# Reading a minibinder interface on diacylglyceryl transferase

The target is a diacylglyceryl transferase from a Rhodospirillaceae bacterium, possibly a single domain of it: MQSLHRATTETNVHPMDMVERTLSLYQWQSDRSCDTEIAAQAPAKWCDYSLFFTWSDNAEAMQLTCAFDMRIQKEQRAAVHELLMLANERMWLGHFTLWQEEGQPMFRHALPLRGAEAPTIGQIQDMIETAIYECERFYPAFQYVIWGGRSAKEAMDMALLETVGEA

The starting binder is a 72-residue miniprotein: SKEVLRKILNGELTRIEILELLEKDTSDEDLHEDIREQIEWLENGGKGPDAPRKERRIRGMIDFYIRYLRSQ

This is the structural model for those sequences.
Amino acid sequence: MQSLHRATTETNVHPMDMVERTLSLYQWQSDRSCDTEIAAQAPAKWCDYSLFFTWSDNAEAMQLTCAFDMRIQKEQRAAVHELLMLANERMWLGHFTLWQEEGQPMFRHALPLRGAEAPTIGQIQDMIETAIYECERFYPAFQYVIWGGRSAKEAMDMALLETVGEA
Amino acid sequence: SKEVLRKILNGELTRIEILELLEKDTSDEDLHEDIREQIEWLENGGKGPDAPRKERRIRGMIDFYIRYLRSQ
């Protein structure tokens, strides 16, 4: 007879409670402004990233946003839009976008939870680590476009060459 | 220029001097404001509870400038 094993989840645990618990493992600055929103600062190679976790009752999903410490000017928008498209082609999870009003590049990734309990610590760690990995990988390309005035294609080529290393 | 890159790599320039050169070689206004903020922080002793964040930002700017100079 086949044994029926189900992953146990904690009942009555809000998804954001699990985010708060997971973030405590990182010893980062963090703040929970309300039941559905948590912010954190993730120190990394290129800068400190601003992480924002949000829960939507309507969508029954959690979203992570990881924001760059950069702002773009109107003149740079076309190049940055192309850069977003080139970077997004190269990843399986999440995507880069731009907060249009503030001109701030960011990585965004959602976890749908309809029909599920709270996410696990491991799922939240995977969201965080994916966001930081992709931001670290493509941050030089954003620097080349935004600070260096390079085209999106040139910036991607230069950034990818550096991640492969010098041989 | 290649002479500037050599000086940076040989430790012949202070971080403030490197940031000033980065400002001269770029035109992004938000970057320039940020550079000035970091220079002021360094001139005031480079201390405080925000120092780890400031140090990473300065390193990122300098690393970018080195990469930028190599690419020319």

On the target, the site includes a helical surface running from Tyr139 to Gly148, with Arg150 and Glu162 nearby, a stretch from Pro43 to Asp48, and a loop from Asp69 to Gln73 leading to Gln76. The binder meets it with helix 4, the start of helix 3 and the loop just before that.

Every structure and binding effect here is computed, not measured. Each variant makes one swap in the binder and is compared with the template, meaning the best design so far.

## Helices 3 and 4 at the edges of the site

The first variant changes Arg59 to Tyr in helix 4, where the arginine hydrogen-bonds to the backbone of target Lys45. Once this swap is made, the predicted interaction is badly undermined, so the template stays. No reliable bound arrangement emerges. Possibly a rigid ring cannot reach that backbone as a flexible arginine does.

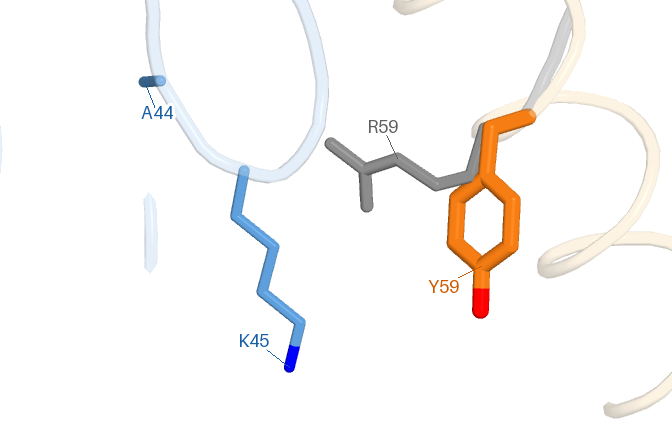
Arg59 to Tyr, overlaid on the earlier design's pose, with the old side chain gray, the new one orange, and target Ala44 and Lys45 blue. These views use one predicted model apiece and draw its polar contacts as dashes; only those that persist from model to model count as bonds in the text.

In helix 3, Asp30 hydrogen-bonds to target Gln73. The consequence of changing Asp30 to Tyr is a large predicted gain, and this variant becomes the template. The ring lies against target Arg71 and Gln73, whose long side chains probably suit a broad aromatic face. Elsewhere, binder Arg67 gains a hydrogen bond to target Tyr144, while binder Asp34 comes near the like-charged target Asp69.

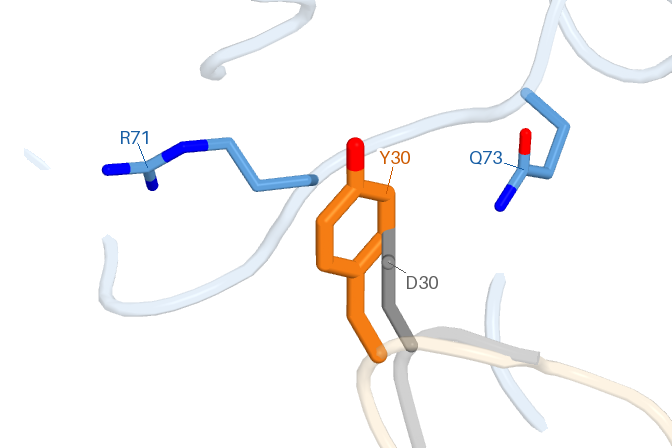
Asp30 to Tyr beside target Arg71 and Gln73.

Next is Tyr68 to His in helix 4, replacing a ring that rests on target Gly148. Predicted affinity improves, and the histidine joins the template. It only grazes target Arg150, so the contacts do not explain the gain.

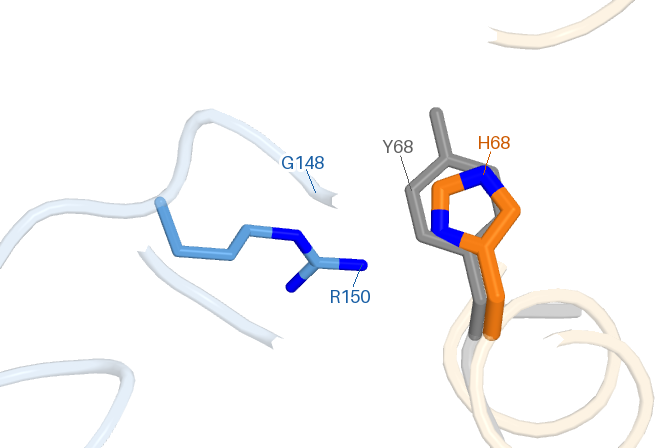
Tyr68 to His with target Gly148 and Arg150.

## Contacts with the target's Asp69 loop and Tyr144

Binder Arg57 hydrogen-bonds to the target's Asp69 backbone and Tyr139, and packs against Asp69 and Trp147. According to the prediction, Arg57 to Lys leaves the binder about as good at holding the target, and the template keeps arginine. Lysine just brushes Asp69, while the backbone of binder Gly60 gains a hydrogen bond to target Gln143. A long, positive side chain may matter more here than the particular bonds.

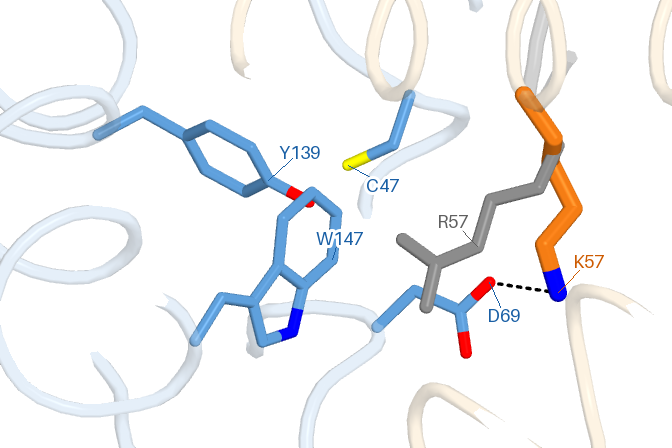
Arg57 to Lys among target Asp69, Tyr139 and Trp147.

Tyr30 to Arg replaces the ring lying on target Arg71 and Gln73. The modelled interaction weakens, and tyrosine stays. The new arginine still touches Arg71 but loses Gln73, and placing two positive charges together probably adds to the cost.

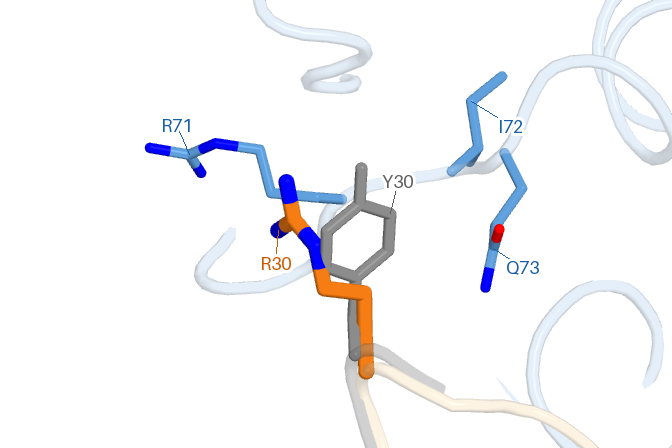
Tyr30 to Arg beside target Arg71, Ile72 and Gln73.

Binder Arg67 packs against target Trp46 and Tyr144 and hydrogen-bonds to Gln143 and Tyr144. Changing Arg67 to Ser brings a large predicted loss and is not carried forward. Serine still touches Tyr144 and hydrogen-bonds to target Glu162, but it seems too short to bridge the surface arginine covers.

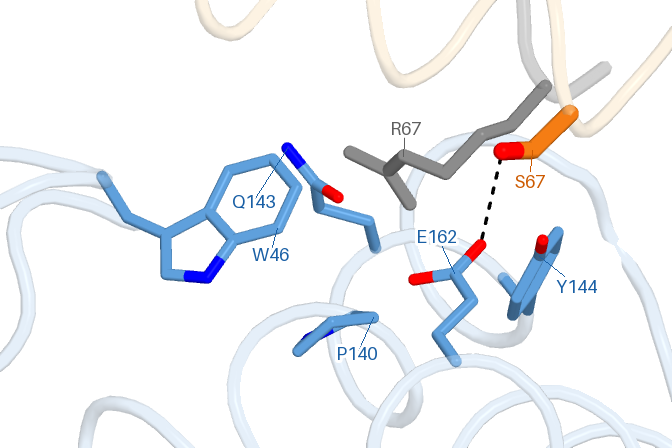
Arg67 to Ser with target Trp46, Gln143, Tyr144 and Glu162.

## Around target Trp147 and the neighboring loop

Leu31 to Val alters a helix 3 residue that sits against target Trp147. Expected affinity drops sharply, so leucine stays. The variant has no dependable docked structure. Valine branches at the beta carbon, next to the backbone, which may suit both the helix and the tryptophan contact poorly.

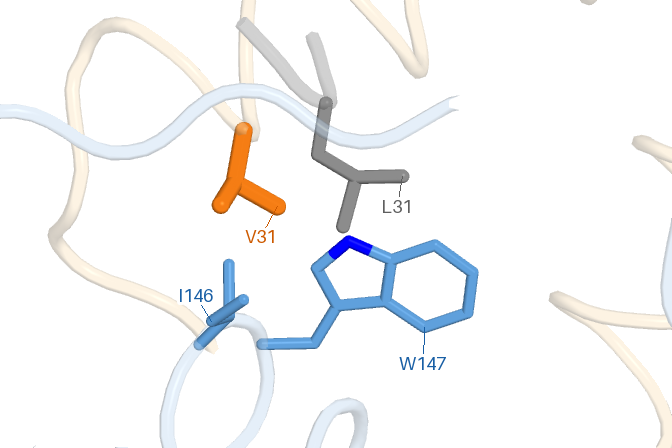
Leu31 to Val near target Ile146 and Trp147.

Tyr30 to Phe removes the hydroxyl from the ring contacting target Arg71 and Gln73. In the model, the binder holds the target about equally well, and the template is unchanged. Phenylalanine packs on target Asp69, Met70 and Arg71. The ring itself therefore looks like the useful feature, with some freedom in where it lies.

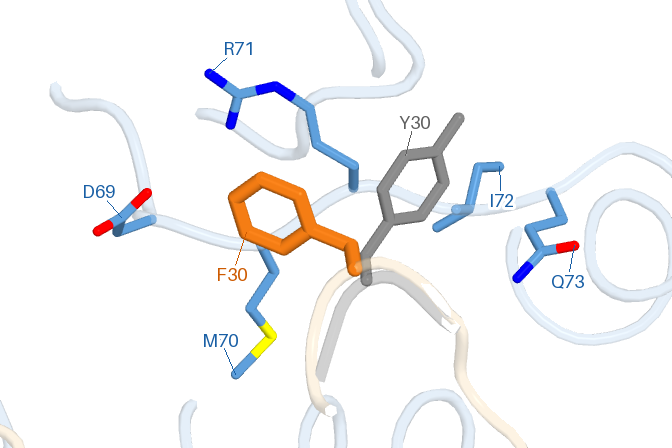
Tyr30 to Phe along target residues Asp69 to Gln73.

Binder Met61 also leans on target Trp147, from helix 4. Once Met61 to Leu is made, the predicted interaction is much weaker, and the swap is dropped. Leucine still touches Trp147, so the contacts alone do not account for this. Methionine's flexible, unbranched chain may simply fit better.

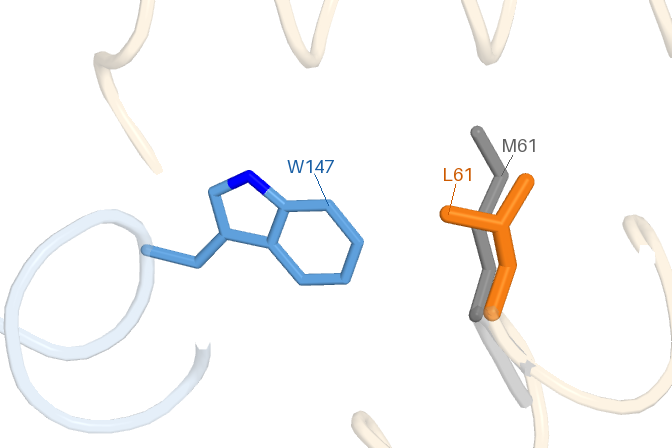
Met61 to Leu against target Trp147.

Leu31 to Ile puts an isomer in place of the leucine touching target Trp147. The computed result is a large loss, leaving the template as it is. Isoleucine keeps the contact, and the backbone of binder Gly60 gains a hydrogen bond to target Gln143. Since isoleucine and valine are both beta-branched, shape is the likely problem; hydrophobicity alone seems insufficient.

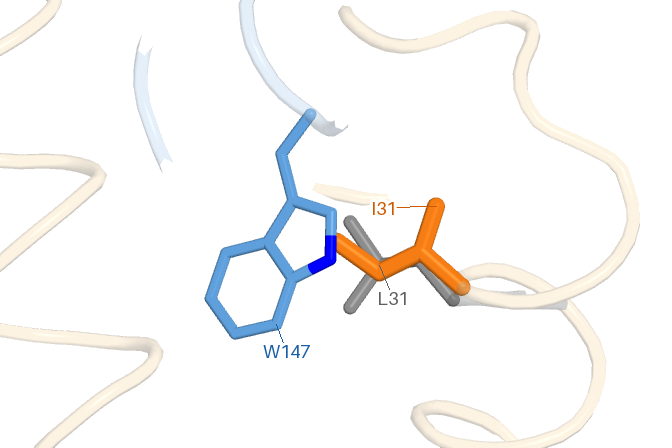
Leu31 to Ile against target Trp147.

Arg57 to Thr shortens the side chain linking target Asp69, Tyr139 and Trp147. Predicted affinity is reduced, and arginine stays. Threonine makes no lasting contact with the target. Given that lysine is tolerated, the position probably needs length, positive charge or both.

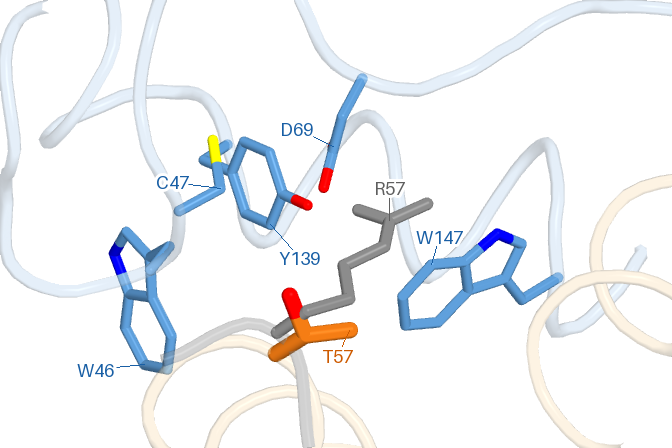
Arg57 to Thr with target Asp69, Tyr139 and Trp147.

## The start of helix 3 and target Gln73

In the binder loop before helix 3, Asp28 hydrogen-bonds to target Gln73 and Gln76. According to the prediction, Asp28 to Asn makes the binder far better at holding the target, and this becomes the template. Asparagine keeps the Gln76 bond, packs on Gln73 and hydrogen-bonds to the backbone of target Arg71. The backbone of binder Glu29 also gains a bond to Gln73. Unlike aspartate, asparagine can donate a side-chain hydrogen bond, which likely lets it engage the target's loop backbone.

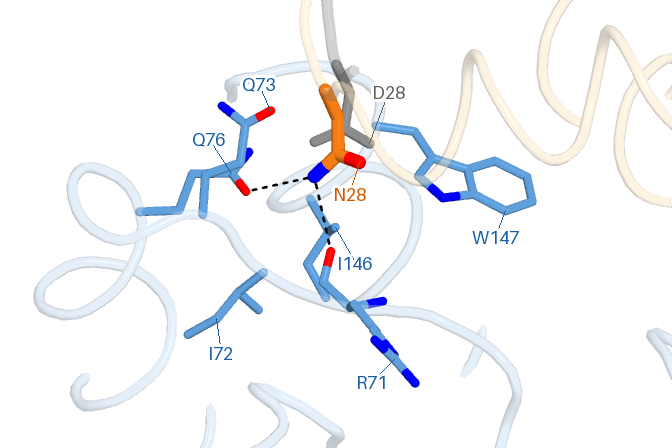
Asp28 to Asn with target Arg71, Gln73 and Gln76.

Binder Glu29 now meets target Gln73 through both packing and that backbone bond. With Glu29 to Thr, the modelled interaction is preserved and the template stands. Threonine keeps the backbone bond and adds one from its side chain, and the bond from binder Gly60 to target Gln143 appears again, all without clear benefit.

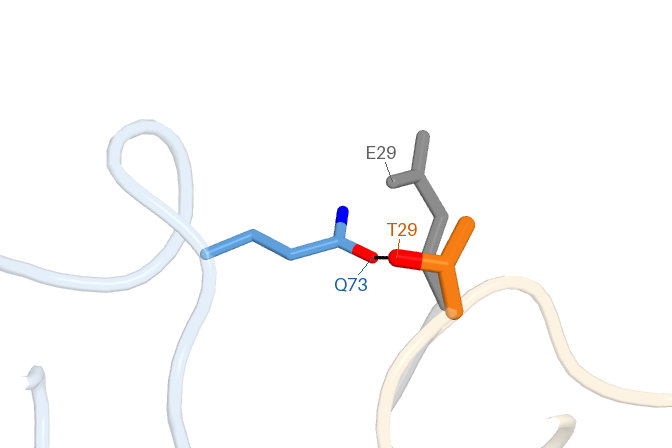
Glu29 to Thr beside target Gln73.

Glu29 to Asp shortens the same Gln73-contacting side chain while keeping its charge. It makes no real difference to predicted binding and is not adopted. The backbone bond survives without the packing, and binder Arg67 gains a salt bridge to target Glu162. The side chain at 29 appears to contribute little.

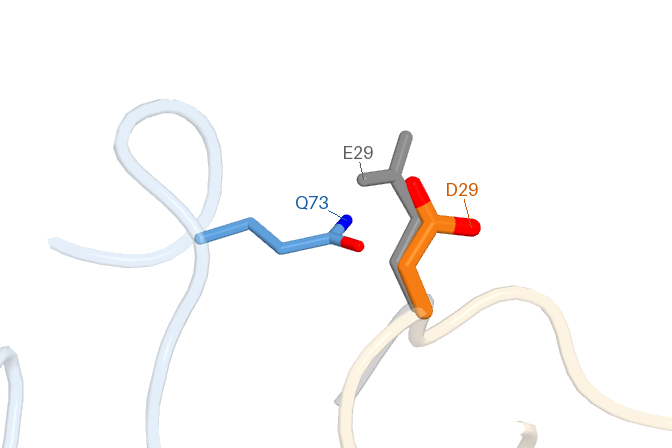
Glu29 to Asp beside target Gln73.

## Helix 4 and helix 3 across the site

Binder Arg53 rests against target Asp48. After Arg53 to Lys, expected affinity is essentially unchanged, so the template keeps arginine. Lysine makes the same contact, suggesting that either long, positive side chain suits this acidic spot.

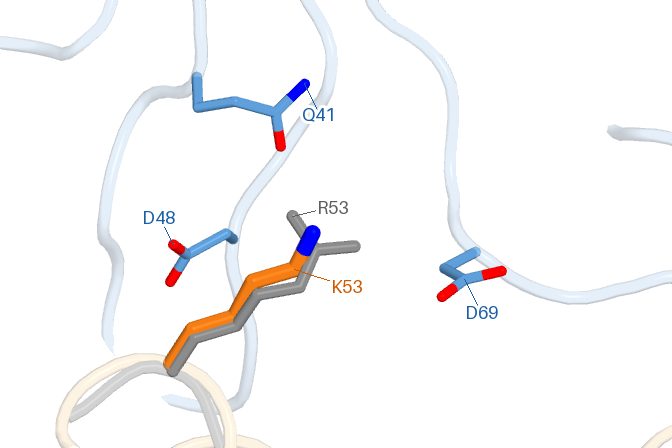
Arg53 to Lys near target Gln41, Asp48 and Asp69.

Binder Phe64 covers target Gln143, Tyr144, Trp147 and Gly148. Phe64 to Ser is predicted to make the binder far worse at holding the target, and it is set aside. The model finds no convincing complex. A small polar side chain presumably leaves this largely aromatic patch unfilled.

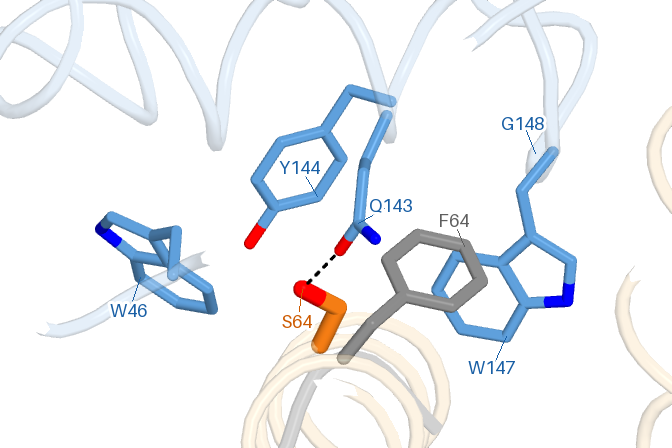
Phe64 to Ser with target Gln143, Tyr144, Trp147 and Gly148.

Glu29 to Pro replaces the residue that packs on target Gln73 and bonds to it through the backbone. The computed interaction stays about level, and the template is retained. Proline, which has no backbone NH, touches Gln73 without the hydrogen bond, and binder Asn28 and Tyr30 stop packing on that glutamine. Even the backbone bond seems dispensable, perhaps because proline sits comfortably at the start of a helix.

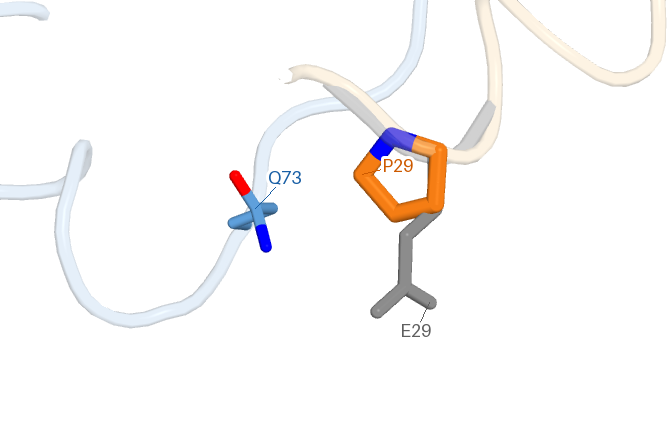
Glu29 to Pro beside target Gln73.

Phe64 to Leu puts an aliphatic side chain where the ring meets target Gln143, Tyr144, Trp147 and Gly148. The predicted consequence is a large loss, so phenylalanine stays. Leucine keeps Gln143 and Trp147 but trades the others for target Trp46, Tyr139 and Pro140. Binder Leu22 and Thr26 replace Arg57 and Met61 on Trp147, while binder Arg67 loses its Gln143 bond and approaches the positive target Lys45. This rearrangement suggests that the ring helps set how the whole binder sits.

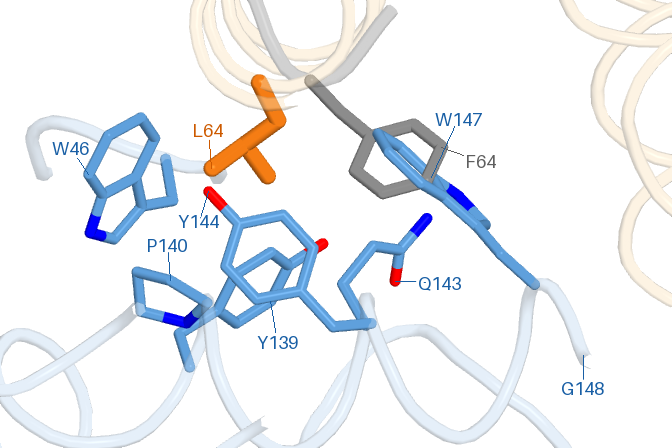
Phe64 to Leu among target Trp46, Tyr139, Pro140, Gln143, Tyr144 and Trp147.

Arg67 to Ser is also tried on the template containing Asn28, where the arginine packs on target Trp46, Tyr144 and Glu162 and hydrogen-bonds to Gln143 and Tyr144. Predicted affinity is reduced, less steeply than before, and arginine stays. Serine keeps only the Tyr144 packing, again pointing to a need for reach.

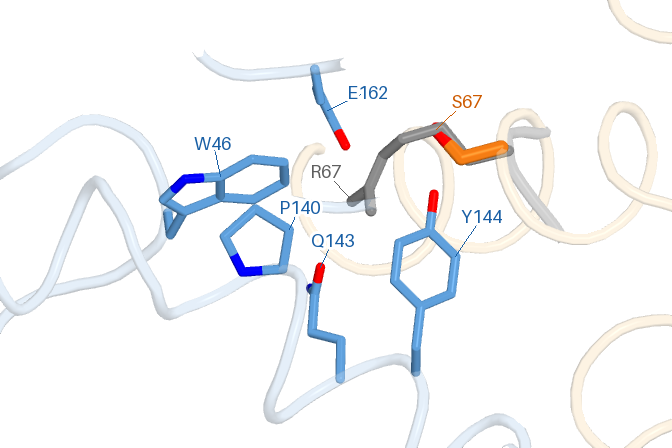
Arg67 to Ser in the Asn28 template, with target Trp46, Gln143, Tyr144 and Glu162.

## What this target wants from a binder

The best design carries Asp28 to Asn, Asp30 to Tyr and Tyr68 to His, and is predicted to bind far better than the starting binder: SKEVLRKILNGELTRIEILELLEKDTSNEYLHEDIREQIEWLENGGKGPDAPRKERRIRGMIDFYIRHLRSQ

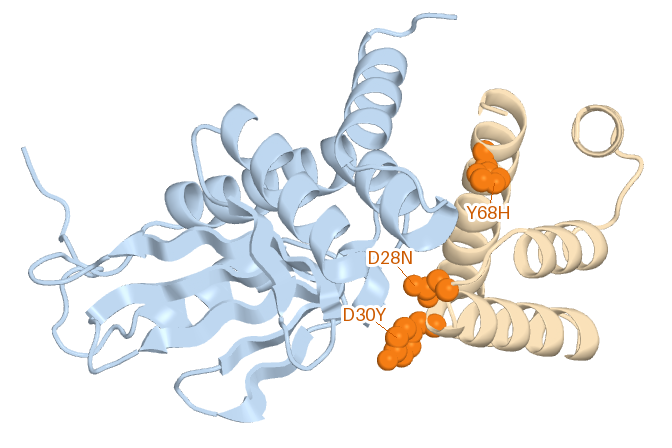
The final complex, with the target pale blue, the binder pale orange and the changed side chains as orange spheres.

The predictions favor a closely fitted hydrophobic group around target Trp147, made of binder Leu31, Met61 and Phe64. Even conservative replacements are costly there, so avoid beta-branching at 31, leucine at 61 and loss of the ring at 64.

Along the target's Arg71 to Gln76 stretch, they favor asparagine at binder position 28 and an aromatic ring at 30, rather than aspartate at either or arginine at 30. Position 29 accepts threonine, aspartate or proline as readily as glutamate.

On binder helix 4, histidine is preferred to tyrosine at 68, for unclear reasons, and arginine to tyrosine at 59. Arginine and lysine both serve at 53 and 57. Avoid short polar side chains at 57 and 67, where the predictions favor long, positive ones, with Arg67 spanning target Trp46, Gln143 and Tyr144.